# Reshaping a nanobody interface, substitution by substitution

The target is a DUF4262 domain-containing protein from Paenibacillus.

Target sequence: MQNRLKQVQEFKEKCIQKYGFYVDLAPSEGKDQCNYHTHGVLESFGHLDLQIVFPIDPKIAGALFHSVVDEIRKGQVFQAGVEYFGMVADPNMPMIFKEVWETDRKVLRMLIPDRKGIVPGKQGCDPVFDVQWRE

Starting nanobody, numbered sequentially along its chain: QVQLAESGGGLVQPGGSLRLSCSASGGFRFIYTVGWYRQAPGKQRELVASIDSYGDGETNYADSVKGRFTISRDNVEKRVYLEMNNLKPEDTAVYYCNAKGIYDDYWGQGTQVTVSS

The two are predicted to dock like this:
């Protein structure tokens, strides 16, 4: 138990040193509810930290966070309600963001589009994906 | 849909080297992790090495291949390689390329690696 906590802390510190942020998977009440979020994006780059609330492989969640943070490092400021292309799948798959309050901070939720390219919150989005719009 | 093609397998003596190559139709855009898996007869398929397709290309290796195998990517040639050095008989297996996209995983058909005297 104590060795695991120490290993986790060392990993987070390495990620901050190397990338300026780390990814954490918050506890979830439901079996199909994942809550990935970043720590350090605000401190390192002046941009809201990010969140994914979709049950995907941790490596894929990490890839998506890194893709978005790479654009942030280049000066992109992602805004809620705006569609951004080229972030999630080739070629015309949009990503949209939602501001949410997570525990004690505001974060920017990355909303993963359905297989048809319809983003959560828009009419016709597959219900499996549309639940990401939740408060 | 992404289609993967592996090459570079073959027969080699213990201590020898091989270089596996994996290509993806349309390249590796929106593929977030590429990995090499292997399956020996009668055994479960196991991860050998993986490389992230973004950032610095973080790599991960099975303990059994650390220091002998190197995974790398070539963005110009749009290929992912597995450089296998100091090969041992226990490395004998079918090697599969795997590409992880957000919606689907993709697998190649496999390439045989045989390490035998």
């Amino acid at each position: 138990m104590q060795n695991r906590l120490k290993q986790v802390q060392e990993f987070k510190e390495k990620c901050i040193q190397k990338y300026g942020f780390y990814v954490d998977l918050a506890p979830s009440e439901g079996k199909d509810q994942c809550n990935y979020h970043t720590h350090g994006v605000l401190e390192s780059f002046g941009h809201l930290d990010l969140q994914i609330v979709f049950p995907i492989d941790p490596k894929i969640a990490g890839a998506l966070f890194h893709s978005v943070v790479d654009e942030i490092r280049k000066g992109q400021v992602f805004q809620a309600g705006v569609e951004y292309f080229g972030m999630v799948a080739d070629p015309n798959m949009p990503m949209i963001f939602k501001e949410v309050w997570e525990t004690d901070r505001k974060v920017l939720r990355m909303l993963i589009p359905d297989r048809k390219g319809i983003v959560p919150g828009k009419q016709g989005c597959d219900p499996v994906f549309d639940v990401q719009w939740r408060e | 849909q992404v289609q993967l093609a592996e090459s570079g397998g073959g027969l080699v003596q213990p201590g020898g080297s091989l270089r596996l190559s994996c290509s993806a139709s349309g390249g590796f855009r929106f593929i977030y992790t590429v990995g090499w898996y292997r399956q020996a007869p009668g055994k479960q398929r196991e991860l050998v090495a993986s490389i992230d397709s973004y950032g610095d290309g973080e790599t991960n290796y099975a303990d059994s291949v650390k220091g002998r195998f190197t995974i790398s990517r070539d963005n110009v040639e749009k290929r992912v390689y597995l450089e296998m050095n100091n090969l041992k008989p226990e490395d004998t297996a079918v090697y599969y390329c795997n590409a992880k996209g957000i919606y689907d995983d993709y697998w190649g058909q496999g390439t045989q690696v045989t390490v035998s005297s």

Every structure here is predicted, and every verdict on binding is computed from those structures rather than measured.

## CDR1 and CDR3 around target Val88

The first variant, Phe30Ile/Gly101Ser/Ile102Tyr, is predicted to bind worse than the starting nanobody. Originally, binder Phe30 lies along the target loop from Gly86 to Asp90, Gly101 grazes target Ile60, and Ile102 nestles against target Ile60, Val88 and Ile112. The variant has no reliable placement, so the loss cannot be traced to any single substitution.

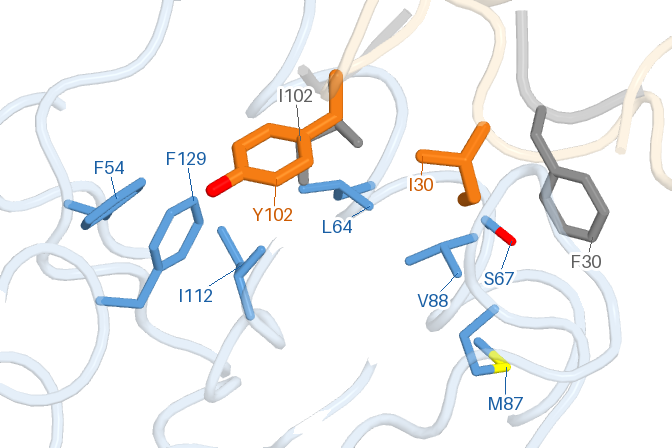
Phe30Ile and Ile102Tyr, with old side chains in gray, new ones in orange, and target residues including Met87, Val88 and Ile112 in blue. Only one of the repeated predictions is pictured each time, with dashes for its possible hydrogen bonds; the description keeps to bonds found in a majority of the models.

Phe30Asn/Tyr32Ile leaves predicted binding about the same. Binder Asn30 covers less of the target loop than phenylalanine but hydrogen-bonds to the Val88 backbone, as Tyr32 did before. Ile32 cannot make that bond and rests on target Lys59, Ile60 and Ala63. The gains and losses may cancel, and the starting design remains the running best.

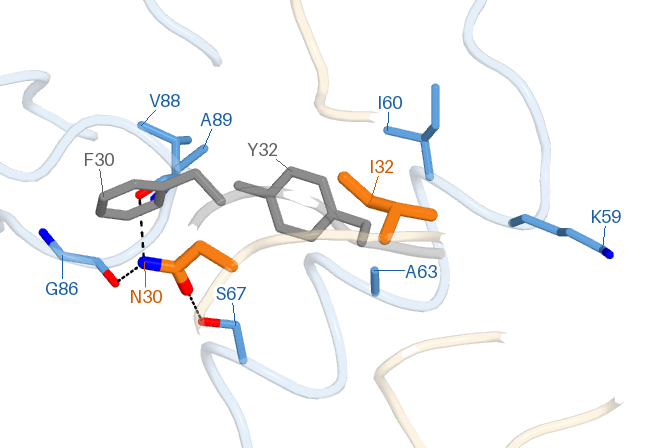
Phe30Asn/Tyr32Ile beside target Lys59, Ile60, Ala63, Val88 and Ala89.

Gly101Lys, in CDR3, is expected to help and becomes the running best. The contacts do not explain why: lysine only brushes target Ile60, as glycine did, while binder Phe30 loses target Met87 and binder Tyr103 loses target Ile112. One possibility is that replacing a flexible glycine steadies the loop.

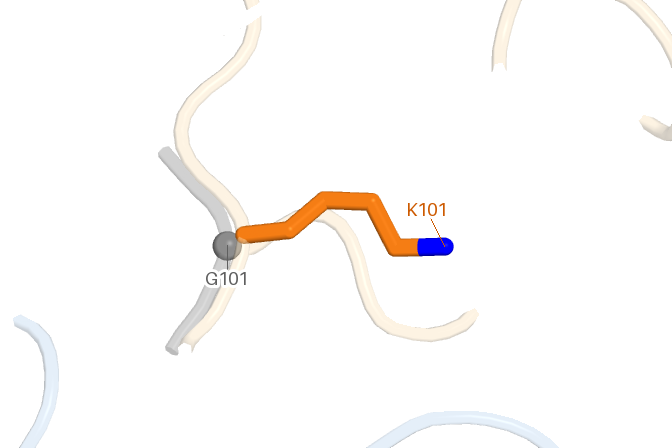
Gly101Lys in the binder's CDR3.

## CDR3 and the CDR2 contact with target Lys59

Asp52Glu/Ile102Leu is predicted to bind better, and both substitutions are carried forward. Binder Glu52 keeps aspartate's salt bridge to target Lys59, and its longer side chain also lies against that lysine. Leu102 retains the hydrophobic contacts with target Val88 and Ile112 but gives up Leu64. Either substitution, or both, could account for the gain.

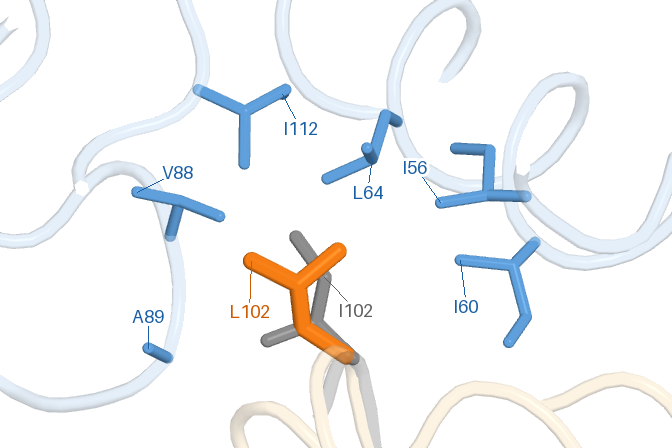
Ile102Leu among target Ile60, Leu64, Val88 and Ile112.

The reversion Lys101Gly is expected to hurt, so lysine stays. Glycine gives up a faint contact with target Ala89, and binder Glu52 no longer nestles against target Lys59. With so little direct contact at stake, an effect on the shape or mobility of CDR3 again seems plausible.

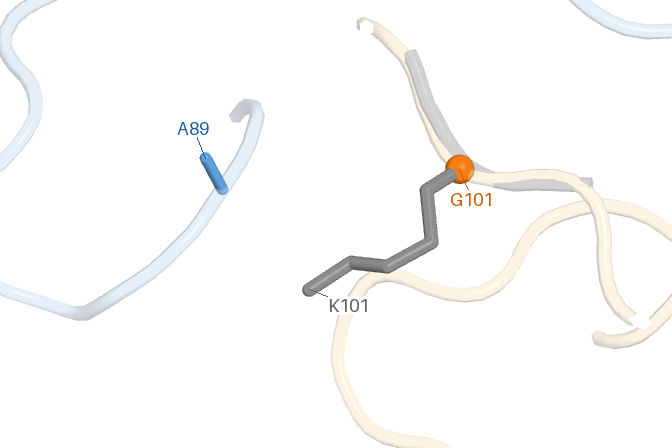
Lys101Gly next to target Ala89.

With Lys101Met, predicted binding is essentially unchanged, and the running best keeps Lys101. Both side chains just skim target Ile60 and Ala89. Since neutral methionine serves as well as lysine, the advantage over glycine probably does not come from positive charge.

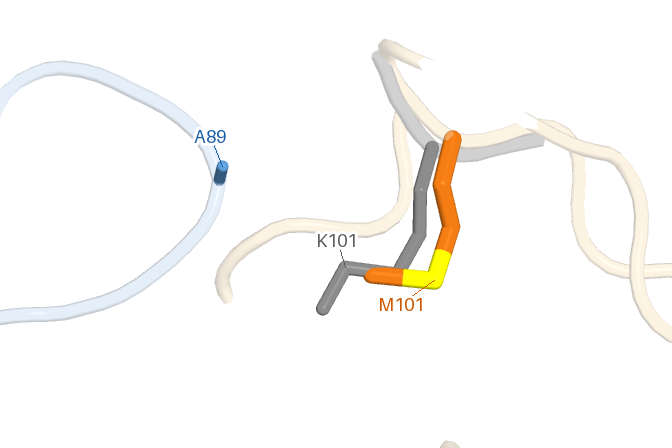
Lys101Met next to target Ala89.

Glu52Leu also makes little predicted difference and is not adopted. Leucine cannot form the salt bridge, but it still leans on target Lys59, and binder Tyr103 picks up target Met93. Lysine has a long hydrocarbon stem, so nonpolar contact may stand in for the charge pair.

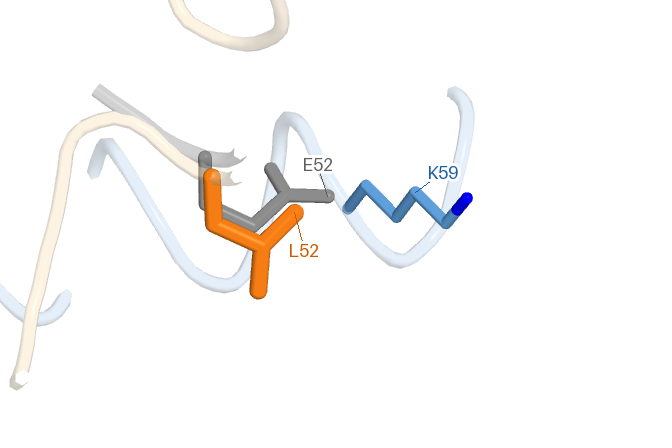
Glu52Leu alongside target Lys59.

Leu102Asn is predicted to bind far worse. Binder Leu102 sits against target Val88 and Ile112, whereas the variant cannot be placed with confidence. Asparagine is close to leucine in size, which suggests that the trouble is a polar amide facing greasy side chains that offer it no hydrogen bonds.

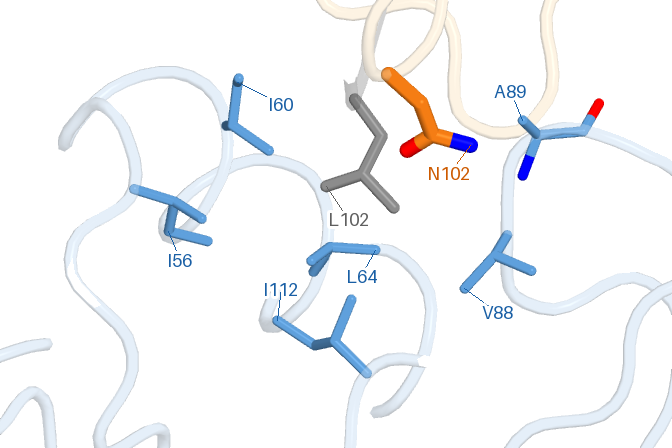
Leu102Asn among target Ile60, Leu64, Val88 and Ile112.

## The target helix from Lys59 to Glu71

Tyr32Trp, in CDR1, is expected to hurt badly. In the running best, the tyrosine fits against target Ile60, Ala63 and Leu64. No dependable arrangement emerges with tryptophan, whose larger ring system may simply not fit against this face of the helix.

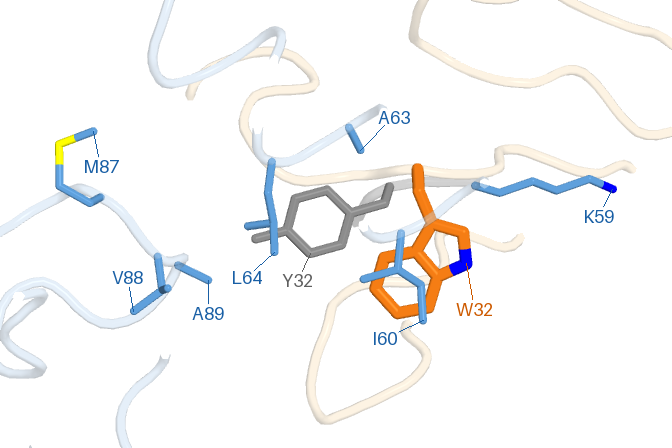
Tyr32Trp near target Ile60, Ala63 and Leu64.

Arg29Ser is predicted to bind far better and becomes the running best. Binder Arg29 hydrogen-bonds to the backbone of target Gly86, while serine only lightly meets target Ser67 and Glu71. The larger change is that the nanobody shifts. Its Phe30 leaves target Gly86, Val88 and Ala89 for Ser67 and Val68 on the helix, and its backbone gains a hydrogen bond to Ser67. Removing the long arginine seems to let its neighbor settle into a more favorable site.

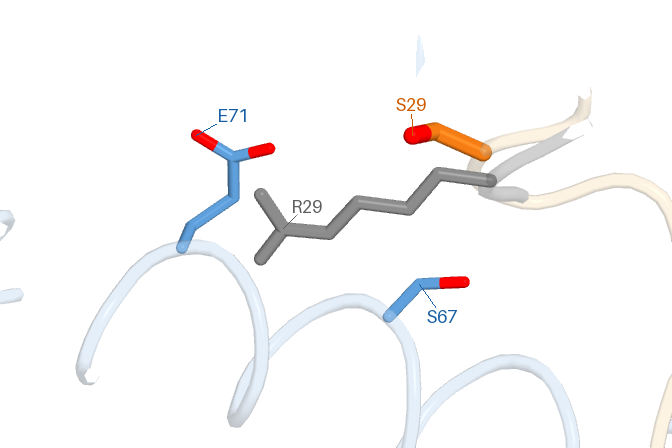
Arg29Ser near target Ser67 and Glu71, with the old binder laid onto the new pose.

Tyr32Glu binds far worse in the prediction. Binder Tyr32 now rests on target Lys59 and Ile60; glutamate keeps Ile60 and hydrogen-bonds to the backbone of target Ala89. The nanobody moves, however, and Phe30 loses its hold on target Ser67 and Val68. A charged carboxylate is probably a poor replacement for a ring on this largely nonpolar surface.

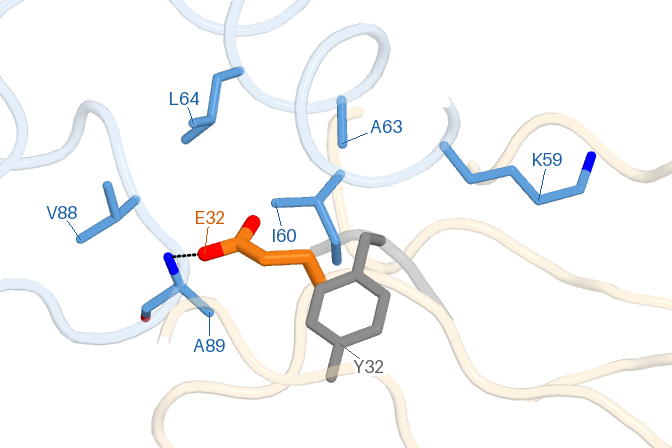
Tyr32Glu with target Lys59, Ile60 and Ala89.

Glu52Tyr is expected to hurt a great deal. Both residues lie against target Lys59, but with tyrosine the binder repositions: Phe30 loses target Val68, Tyr32 loses target Lys59, and Lys101 loses a hydrogen bond to the target Gly86 backbone. Leucine was tolerated here in the earlier pose, so the ring's bulk is a likelier cause than the missing charge.

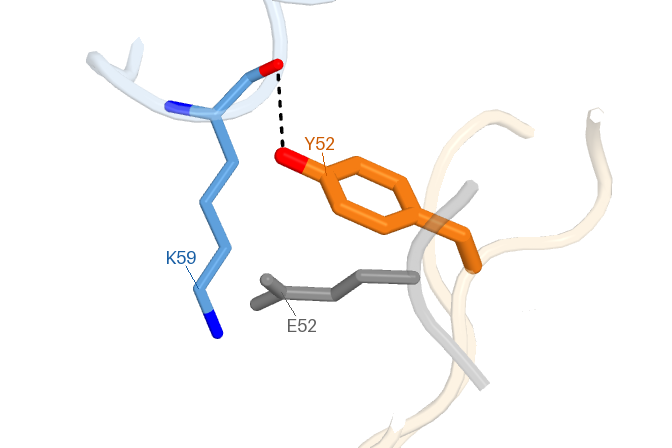
Glu52Tyr alongside target Lys59.

Ser29Arg/Phe30Tyr/Tyr103Gln is predicted to bind much worse. The restored Arg29 forms a salt bridge with target Glu71, and Tyr30 keeps most of phenylalanine's contacts, though not target Leu64. Gln103 preserves the hydrogen bond to the target Pro113 backbone but loses tyrosine's broad contact with target Val88, Met93 and Pro113 through Arg115. That lost aromatic surface is a reasonable suspect, although the variant also undoes the favorable Arg29Ser.

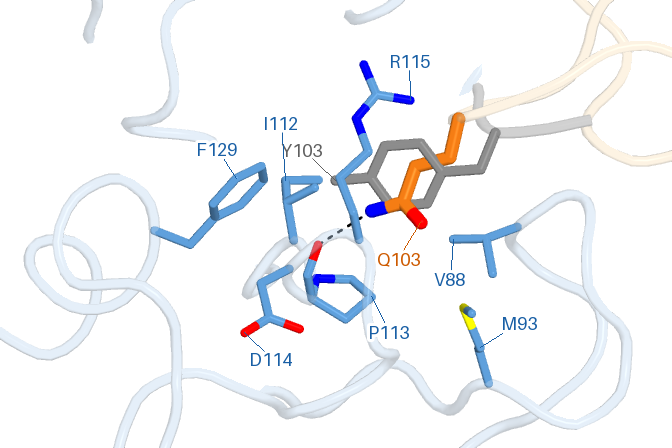
Tyr103Gln with target Val88, Met93, Pro113, Asp114 and Arg115.

## The CDR2 tip and CDR3 near target Ala89

Tyr54Lys/Asp56Met/Asp104Gly is expected to help, and all three substitutions join the running best. Binder Lys54 keeps tyrosine's contacts with target Ala63 and His66, adds Ser67 and forms a salt bridge with Asp70. Met56 finds a hydrophobic partner in target Phe11, where aspartate had no lasting contact. Gly104 largely lets go of target Ala89, but binder Lys101, Leu102 and Tyr106 all engage that residue as CDR3 gives up backbone hydrogen bonds to target Val88. Each change is chemically plausible, and none can be credited alone.

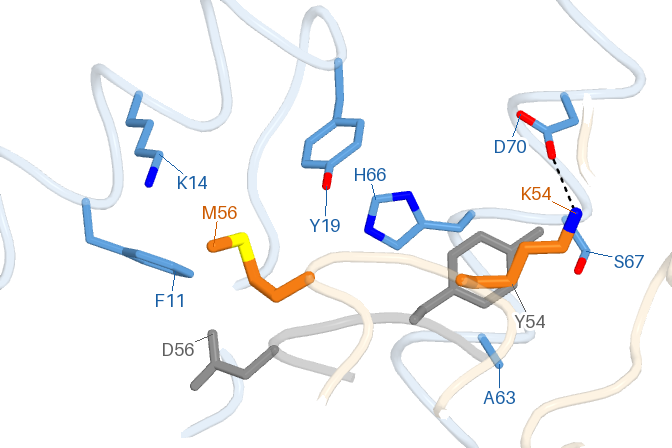
Tyr54Lys and Asp56Met with target Phe11, Ala63, His66, Ser67 and Asp70.

For Gly55Tyr/Asp104Gly's neighbor-loop counterpart, Gly55Tyr/Gly104Asn, the prediction is far worse binding. The backbone of binder Gly55 hydrogen-bonds to target Tyr19; tyrosine instead lies against target His66, Ser67 and Asp70. Asn104 finds no stable partner. The nanobody shifts, and Phe30 slides from target Leu64 and Ser67 back to the loop around Val88. Either glycine may provide room or a backbone shape that the favored pose needs.

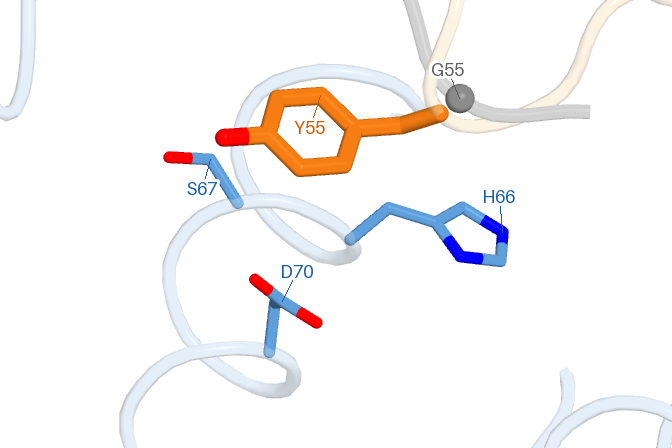
Gly55Tyr near target His66, Ser67 and Asp70, with the old binder laid onto the new pose.

## CDR1 and CDR3 between helix and loop

Tyr32Trp/Lys101Arg is predicted to bind far worse. In the running best, Tyr32 meets target Lys59 and Ile60, while Lys101 lies along target Val88 and Ala89 and hydrogen-bonds to the Gly86 backbone. The variant yields no trustworthy complex. Tryptophan alone was already costly, so this says little about arginine.

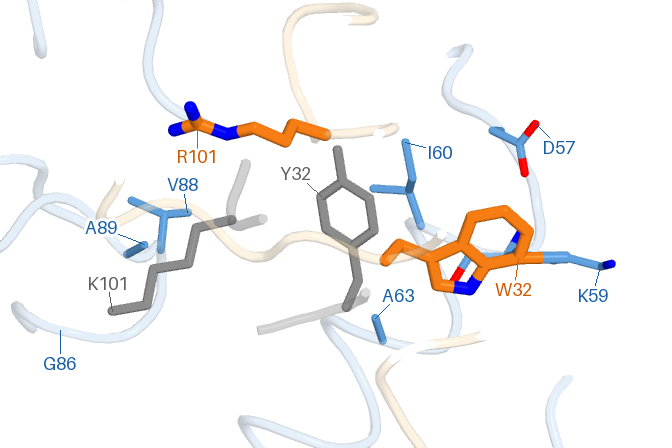
Tyr32Trp/Lys101Arg with target Lys59, Ile60, Gly86, Val88 and Ala89.

Phe30Tyr/Leu102Ile is expected to hurt severely. Binder Phe30 sits among target Leu64, Ser67, Val68 and Met87, and Leu102 touches target Val88 and Ile112 while pairing its backbone with Ala89. The variant's placement is too uncertain to read contacts from. An added hydroxyl or a branch nearer the backbone might disturb these fits, but the two are not separated here, and isoleucine was accommodated in the starting pose.

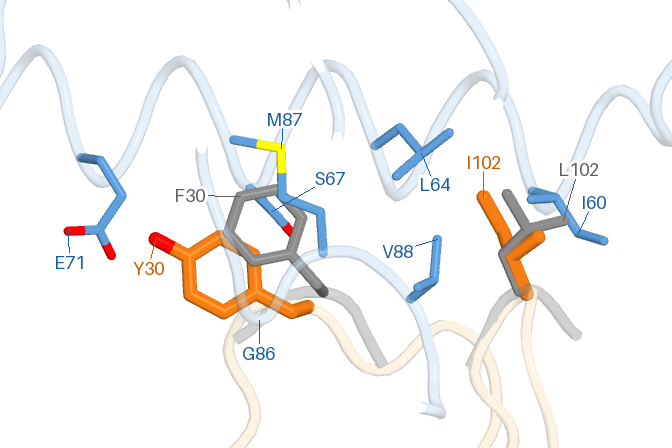
Phe30Tyr/Leu102Ile near target Leu64, Ser67, Met87 and Val88, with the variant laid onto the earlier design's pose.

Ile31Ser is predicted to bind much worse. Binder Ile31 makes only glancing contact with target Ala63, and the serine variant has no reliable pose, so the contacts offer no explanation. Isoleucine may help support CDR1 and position Phe30 and Tyr32 on either side.

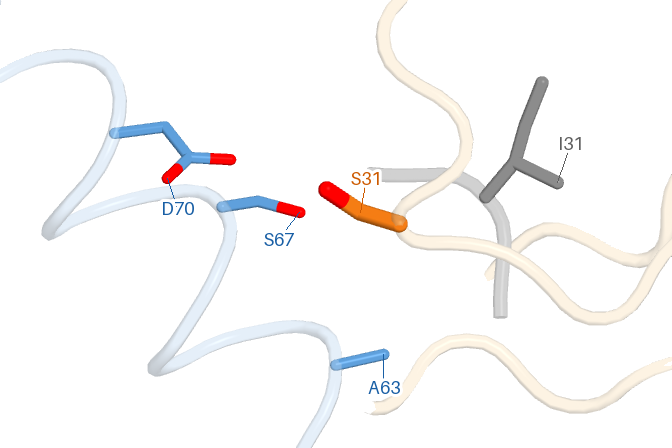
Ile31Ser near target Ala63, Ser67 and Asp70, with the variant laid onto the earlier design's pose.

## The whole interface

The best design overall carries Arg29Ser/Asp52Glu/Tyr54Lys/Asp56Met/Gly101Lys/Ile102Leu/Asp104Gly. It is predicted to bind far better than the starting nanobody, with a confidently modelled interface.

Final sequence: QVQLAESGGGLVQPGGSLRLSCSASGGFSFIYTVGWYRQAPGKQRELVASIESKGMGETNYADSVKGRFTISRDNVEKRVYLEMNNLKPEDTAVYYCNAKKLYGDYWGQGTQVTVSS

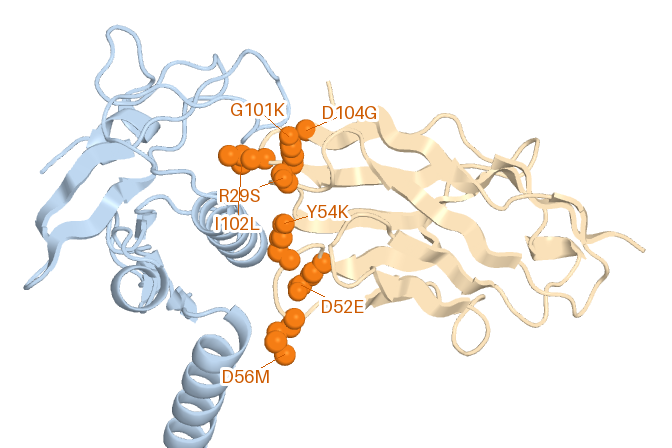
The final complex, with the target in pale blue, the binder in pale orange and side chains that differ from the start as orange spheres.

The predictions favor a binder that holds both the target helix and the loops beside it. In CDR1, that means Phe30 against target Leu64, Ser67, Val68 and Met87, a small serine at 29, isoleucine at 31 and tyrosine at 32. In CDR2, they favor a medium-length side chain such as glutamate at 52 beside target Lys59. Lys54 reaching target Asp70 and Met56 on target Phe11 are supported as a set with Gly104.

In CDR3, the preferred arrangement has a long side chain at 101, hydrophobic Leu102 on target Val88 and Ile112, and aromatic Tyr103 along target Pro113 to Arg115, with Leu102 and Tyr106 hydrogen-bonding to the target Ala89 backbone.

The predictions argue against arginine at binder position 29, serine at 31, tryptophan or glutamate at 32, tyrosine at 52, glycine at 101 and asparagine at 102, and against the pairs Gly55Tyr/Gly104Asn and Phe30Tyr/Leu102Ile. Once Phe30 sits on the helix, variants that loosen it are expected to bind far worse, even when they gain an attractive contact elsewhere.